Editing a minibinder against an SRPBCC family protein

The target is an SRPBCC family protein from Alphaproteobacteria.

Target sequence: MELTITRTIDAPLDKVWDIVGPNYTSAGDWASSVYVSGARAGTPKVASAPAAGRVCETSLGPFTETIEAYDADRHTVSYSAGGEKMPGFMKGLRNTWNLTQSGNGTKASMTLRADIAFPMNILMGWMMKMQFKKALNETIDDLKVYAETGRPSPRKVKVDASKKAIAARHSMA

Starting minibinder: GDAARRADELEVFLRLYRKMAEFKARFIERLPRNDGDPDDVWADFFDETKDEFLRLLDEYGHPLSDPFREFYNWMFGVLI

A model of the two together, with the target as the first chain:
């Protein structure tokens, strides 16, 4: 199953890239679904990558992410995710950012690939696609606000004040 | 034997498939009645149908239902 969401962001390409590429491990600063994040220890699979990956406390539980591809010249980063609470039929979860110039701004694309085992791909694929589509739309809209204003979105501010977000930040300290 | 077991598994699969198609049709029918963001309409629909679907899974009591329960536990953050 694959989803792509695209937005035009009224910020320079290099500024948007700095958020999703070089500052990959700081997603907790702007993404509503990520309560807190930090660099995953280890040697990067890609030498130019900012880290081996990311550890996140999210609305879907803890995730450990690995950077699988990183190309600063093409403004592309791909990472795979795993989590202890992820259903067994979820065989793979991978996200890719791809940014291109759009006038004085940026065309940002977020592509999610989810490898869903049979028969769940047939029975629940459309429902899972709807859930993931909502999550992607929220995330790319959060990026748009953060890139354009330098501040987290109203949704991110509200989530960060929640008990779950506060507890997640405490446990990671 | 094996023929009877495979027939039972096929019957449960078809019931789950048809129920999921019914839910999809109900969601699609809701979209024209709501001027809001389709993602918010989906979130409300998913939340409102949770208990109905989990009751159906309990009534079937079949191993094919377990992955659905696992997904719902993940999405709602509680053991169901």

All structures and binding effects described here come from computation, and none has been measured.

The first step is A43S+E70K. Binder Ala43 rests against target Lys134, while binder Glu70 lies on target Pro87 and hydrogen bonds to the backbone of Gly88. The predicted consequence is weaker binding, so the starting design remains the parent sequence. Both new side chains only graze their partners, and the hydrogen bond is gone. Lysine cannot accept a hydrogen bond as glutamate can, which may explain part of the loss.

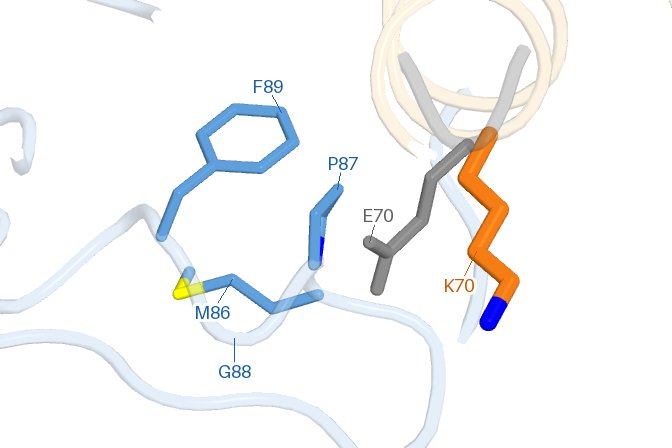
E70K beside target Met86, Pro87, Gly88 and Phe89, with the old side chain gray, the new one orange and target residues blue. Dashes in these pictures mark polar contacts in a single prediction; the description keeps to bonds found in a majority of the models.

Next comes F23P+F71L. Binder Phe23 touches target Trp126, and binder Phe71 sits among target Phe89, Met124, Met127, Met128 and Gln131. Computed affinity is far lower than for the parent sequence. The binder docks differently, with Pro23 making no steady contact and Leu71 meeting target Met120 and Leu123. Proline probably disturbs the first helix, and leucine may be too small for the hydrophobic site.

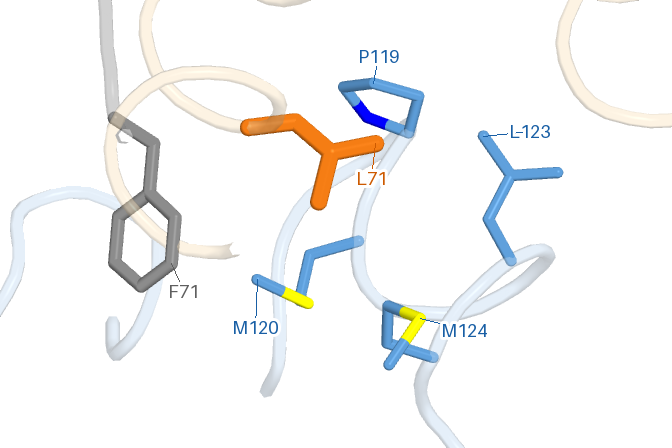
F71L near target Pro119, Met120, Leu123 and Met124, with the parent binder overlaid on the variant's pose.

In L16D+K24R, binder Leu16 starts out just brushing target Leu123, and binder Lys24 lies along target Trp126. Predicted binding deteriorates sharply, and no reliable pose emerges. Lysine to arginine is conservative, so the likelier culprit is aspartate, which favors helices poorly and brings a charge into what may be the binder's core.

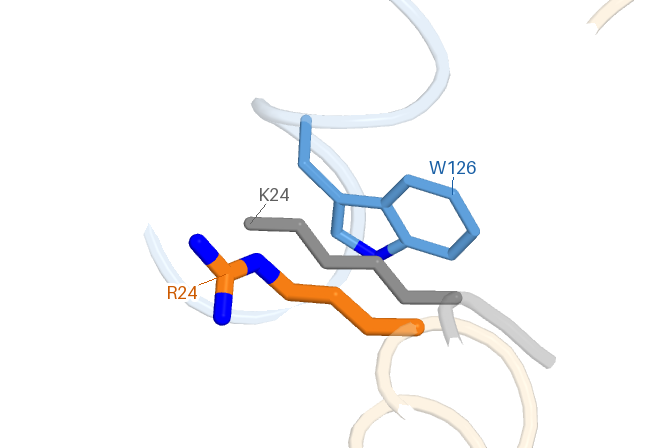
K24R and target Trp126.

The step E22R+F46L changes binder Glu22, which has no stable target contact, and Phe46, which presses on target Met127 and Gln131. The modelled result is poorer binding. Arg22 stays clear of the target, Leu46 scarcely reaches either partner, and neighboring binder Trp42 stops packing on Gln131. Leucine seems too short to replace the ring.

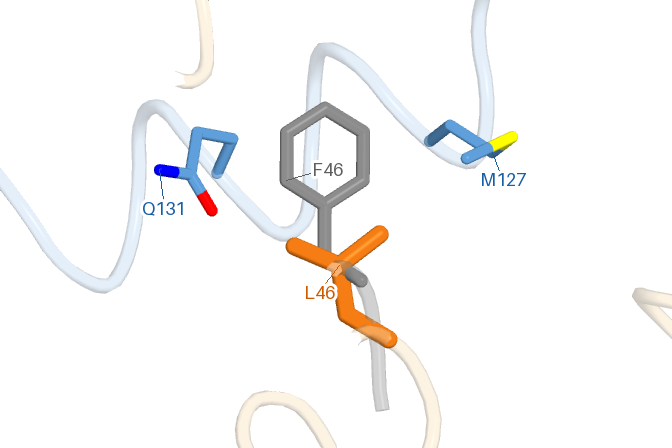
F46L with target Met127 and Gln131.

F46L+F68G pairs the same Phe46 edit with one at binder Phe68, which covers target Met120, Leu123 and Met124 from the third helix. Expected affinity is lower. Leu46 again makes only glancing contact, as does Gly68 with Met120 and Met124. Glycine removes hydrophobic surface and tends to loosen a helix, although F46L could account for the decline by itself.

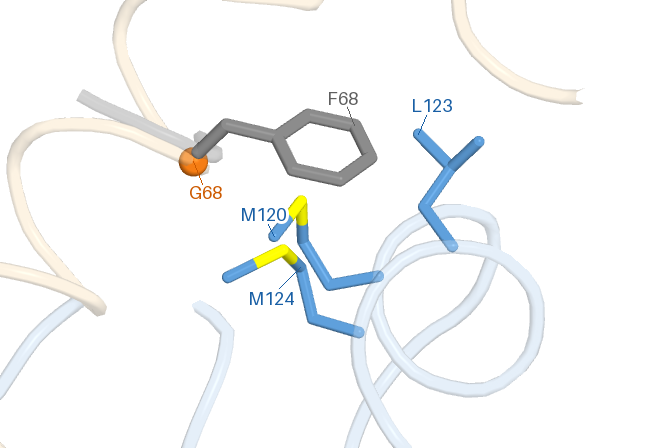
F68G with target Met120, Leu123 and Met124.

F68M+F76Y offers that same target patch a different replacement for Phe68, and also alters binder Phe76, which makes no lasting target contact. Predicted binding improves, and this variant becomes the parent sequence. Met68 packs on target Met120 and Met124, while Tyr76 grazes Gln131. Binder Met20 now reaches target Leu123, and binder Phe53 reaches Met124 and Met127. Flexible methionine may let its neighbors settle onto the target while keeping the patch covered, but the two edits share the credit.

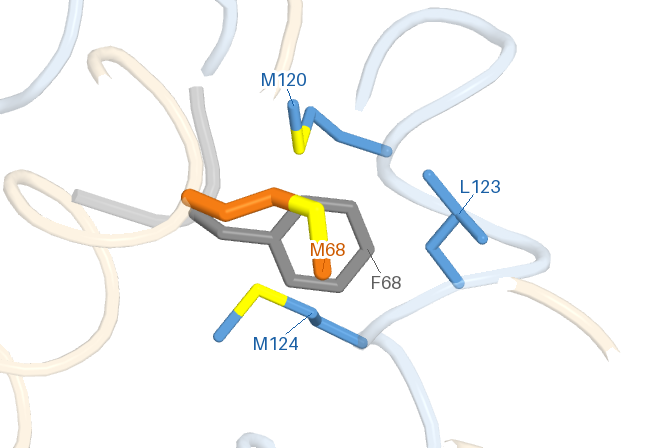
F68M with target Met120, Leu123 and Met124.

D39R+A43I acts on the binder's second helix. Here Asp39 forms a salt bridge with target Lys133, packs on Lys134 and hydrogen bonds to Asn137, and Ala43 also touches Lys134. The prediction is much weaker binding. Arg39 finds a salt bridge with target Asp141, but gives up the earlier bridge and hydrogen bond and comes close to the positive target Arg7. Ile43 still contacts Lys134. Reversing the charge beside these lysines is the likely problem, though the bulk of isoleucine may contribute.

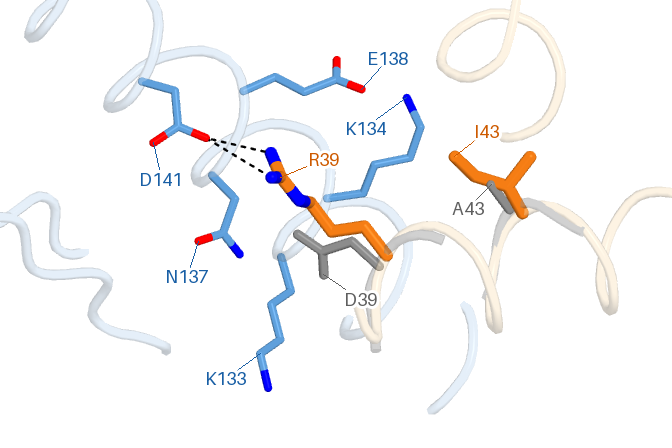
D39R+A43I with target Lys133, Lys134, Asn137, Glu138 and Asp141.

A7R+G77D involves two peripheral binder residues: Ala7 has no steady target contact, and Gly77 lightly touches target Ser59 and Leu60. Computed affinity is higher, so both edits join F68M+F76Y in the parent sequence. Arg7 remains off the interface, Asp77 adds a faint contact with target Lys164, and binder Trp74 gains packing on target Met90. Attraction to the lysine or a steadier helix might help, but these small contact changes do not clearly explain the gain.

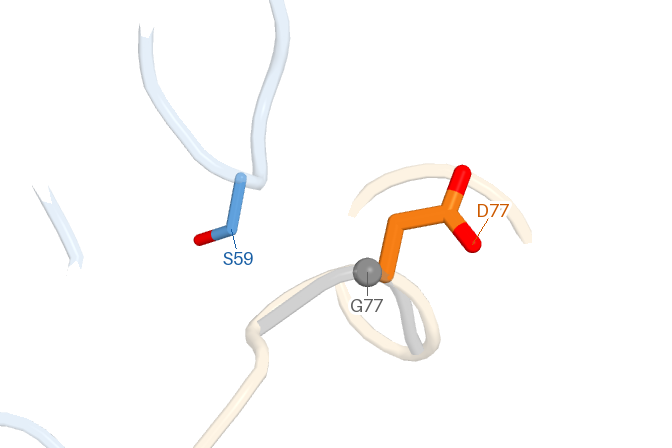
G77D beside target Ser59.

The next step, K24Q+F46L, replaces binder Lys24 on target Trp126 and binder Phe46 on target Met127 and Gln131. Binding is predicted to worsen. Gln24 keeps the tryptophan contact, whereas Leu46 once more falls short. F46L has now accompanied a decline with three different partner edits, which suggests that the position needs the reach of phenylalanine.

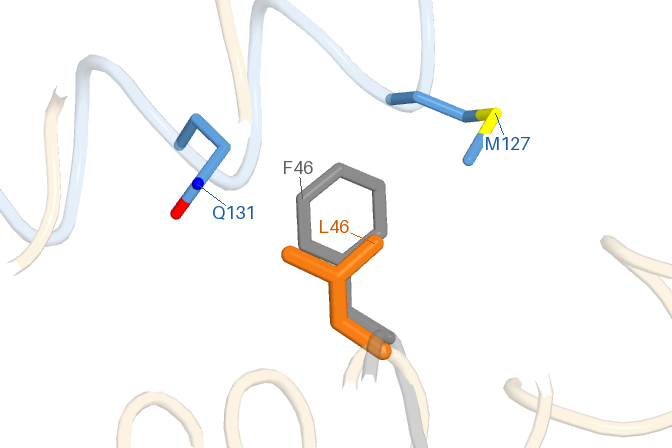
F46L beside target Met127 and Gln131.

P38V+W42Y changes binder Pro38, which does not steadily touch the target, and Trp42, which spans target Trp126, Met127, Met130 and Gln131 and hydrogen bonds to Gln131. Modelled affinity is far below that of the parent sequence. Val38 stays off the interface. Tyr42 hydrogen bonds to the target backbone and packs on Met130 and Gln131, but no longer on Trp126 or Met127, and binder Asp39 loses its salt bridge. The new hydrogen bonding apparently cannot replace the broad face of tryptophan.

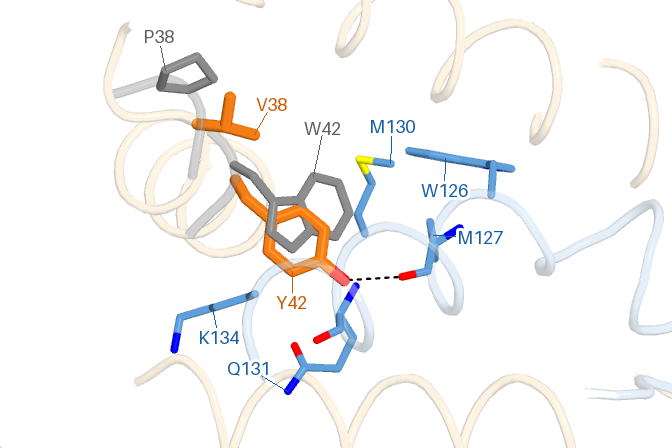
P38V+W42Y with target Trp126, Met127, Met130, Gln131 and Lys134.

Y17L+K24Q edits the first helix, where binder Tyr17 contacts target Leu123 and binder Lys24 contacts target Trp126. Predicted binding remains comparable, and the parent sequence is kept. Leu17 touches both Ile122 and Leu123 of the target, and Gln24 stays on Trp126. Leucine plausibly supplies the nonpolar surface needed here, and the charge of Lys24 appears dispensable.

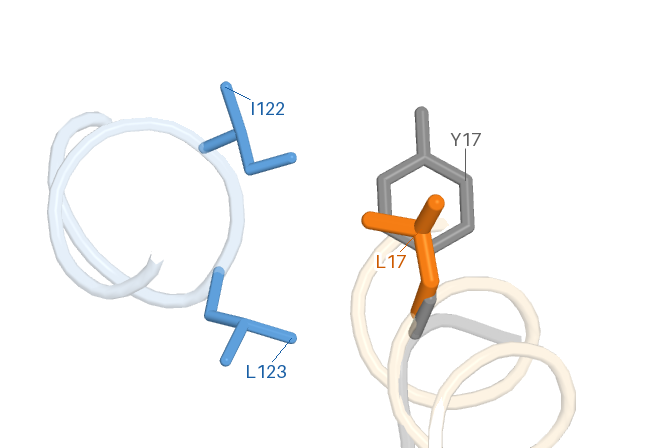
Y17L with target Ile122 and Leu123.

K24Q+W42Y combines edits at two binder residues that share target Trp126, with Trp42 also lying across Met127, Met130 and Gln131. The computed effect is a large loss of binding. Gln24 holds its contact, but Tyr42 packs only on Met130, and the bridge from binder Asp39 to target Lys133 disappears again. Since K24Q was tolerated in the previous step, the smaller ring at position 42 is the probable cause.

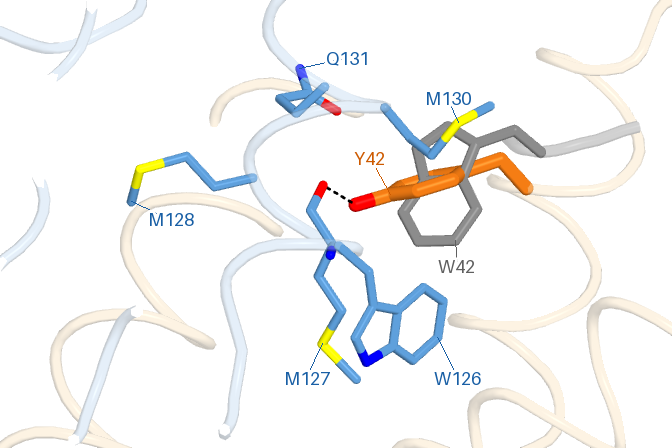
W42Y with target Trp126, Met127, Met128, Met130 and Gln131.

W42Y+I80Y again alters binder Trp42 on the target helix running through Trp126 and Gln131, along with the terminal Ile80, which skims target Glu138. Expected affinity is much lower. Tyr42 lies on target Met130 and Lys134, and Tyr80 brushes Lys164. Binder Asp39 trades its bridge with target Lys133 for one with Lys134, loses its hydrogen bond to Asn137 and approaches the negative Glu138. Every W42Y variant disturbs Asp39, so tryptophan may help position the second helix as a whole.

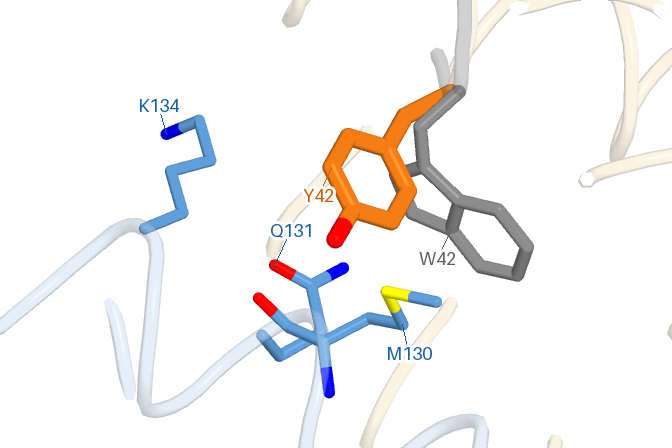
W42Y near target Met130, Gln131 and Lys134, with the parent binder overlaid on the variant's pose.

In Y17L+I80Y, the outgoing binder residues are Tyr17, on target Leu123, and Ile80, at the fringe near target Glu138. Predicted binding declines. Leu17 meets target Ile122 and Leu123 as before, while Tyr80 finds no stable partner. Nearby, binder Val78 loses target Gln131 and binder Trp74 loses target Met90. Because Y17L was tolerated alongside K24Q, suspicion falls on tyrosine unsettling the binder's tail.

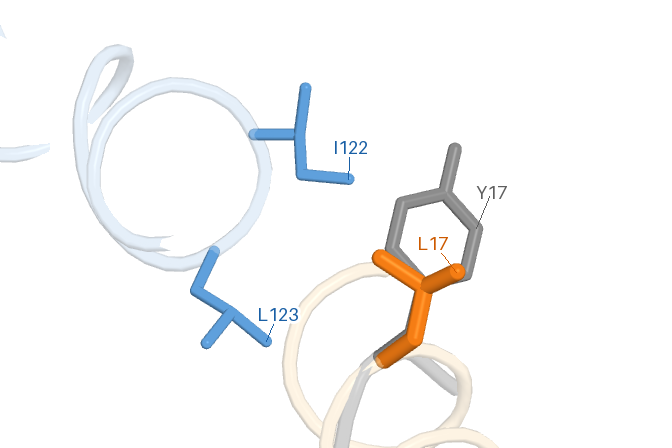
Y17L beside target Ile122 and Leu123.

F53Q+F71K replaces binder Phe53, which lies on target Met124 and Met127, and binder Phe71, now nestled among target Phe89, Met90, Ile116, Met124 and Met128. The model predicts far weaker binding and cannot place the binder with confidence. Both edits bring polar groups to hydrophobic surfaces, and burying a lysine without a countercharge is likely to be especially costly.

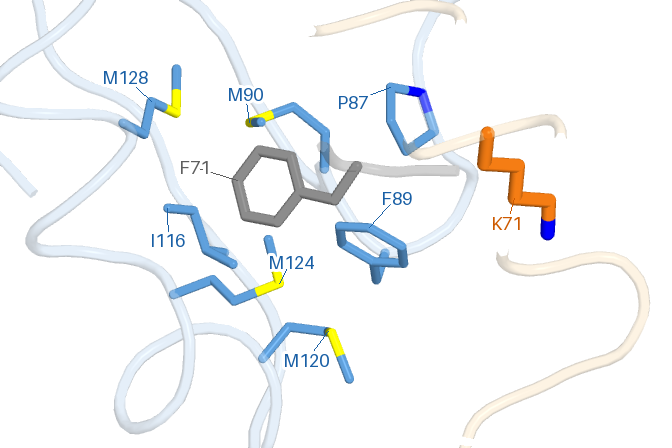
F71K near target Phe89, Met90, Ile116, Met124 and Met128, with the variant overlaid on the parent's pose.

K24L+W74L changes binder Lys24, on target Trp126, and binder Trp74, which fits among target Leu60, Met86, Pro87, Met90, Met128 and Phe132. Computed affinity is far lower. Leu24 preserves the Trp126 contact, but Leu74 reaches only Leu60 and Pro87. The loss most likely comes from leaving much of this hydrophobic pocket empty.

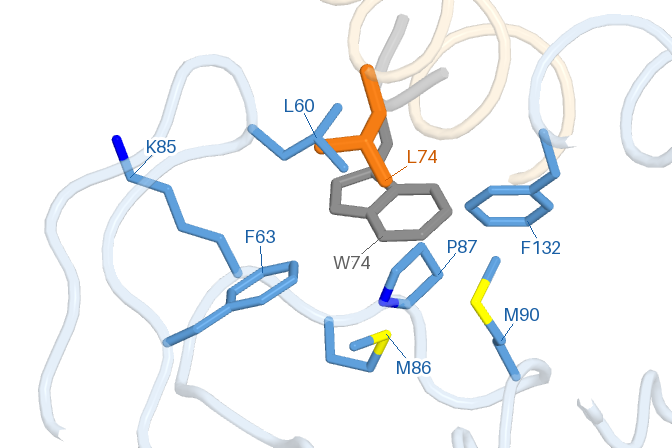
W74L with target Leu60, Phe63, Lys85, Met86, Pro87, Met90 and Phe132.

The best design overall carries A7R+F68M+F76Y+G77D. It has a confidently modelled interface and is predicted to bind better than the starting design.

Final minibinder: GDAARRRDELEVFLRLYRKMAEFKARFIERLPRNDGDPDDVWADFFDETKDEFLRLLDEYGHPLSDPMREFYNWMYDVLI

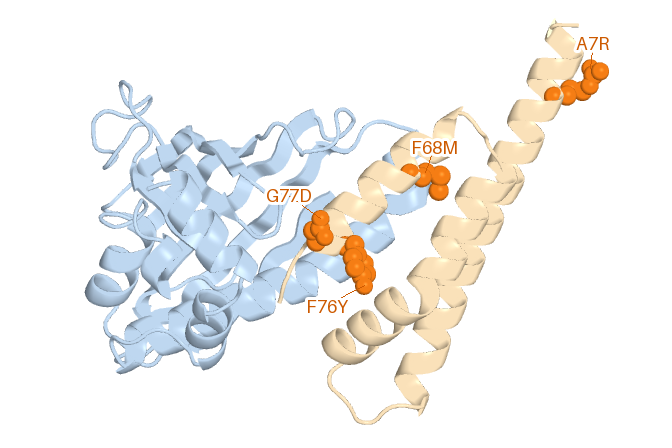
The whole final complex, with the target pale blue, the binder pale orange and the side chains that differ from the start as orange spheres.

The predictions favor a binder that covers the target's methionine-rich helical surface and adjoining loops with large hydrophobic side chains. Because edits came in pairs, each assignment is an inference. Binder Trp42 and Phe46 suit the stretch around target Met127 and Gln131, Phe71 suits the site around Phe89 and Met124, and Trp74 fills the pocket lined by Leu60, Met86 and Phe132. Hydrophobic residues at binder positions 53 and 68 cover target Met124 and its neighbors, with methionine at 68 in the preferred design. At the polar edge, the predictions favor binder Asp39 facing target Lys133 and Asn137, and Glu70 beside Pro87.

Binder positions 17 and 24 appear more forgiving, accepting leucine and glutamine respectively, and peripheral edits such as A7R+G77D can help. The predictions argue against shrinking the aromatic residues at 42, 46, 71 and 74, putting charges in hydrophobic sites, reversing the charge at 39, placing proline within the first helix or putting tyrosine at the binder's C-terminus.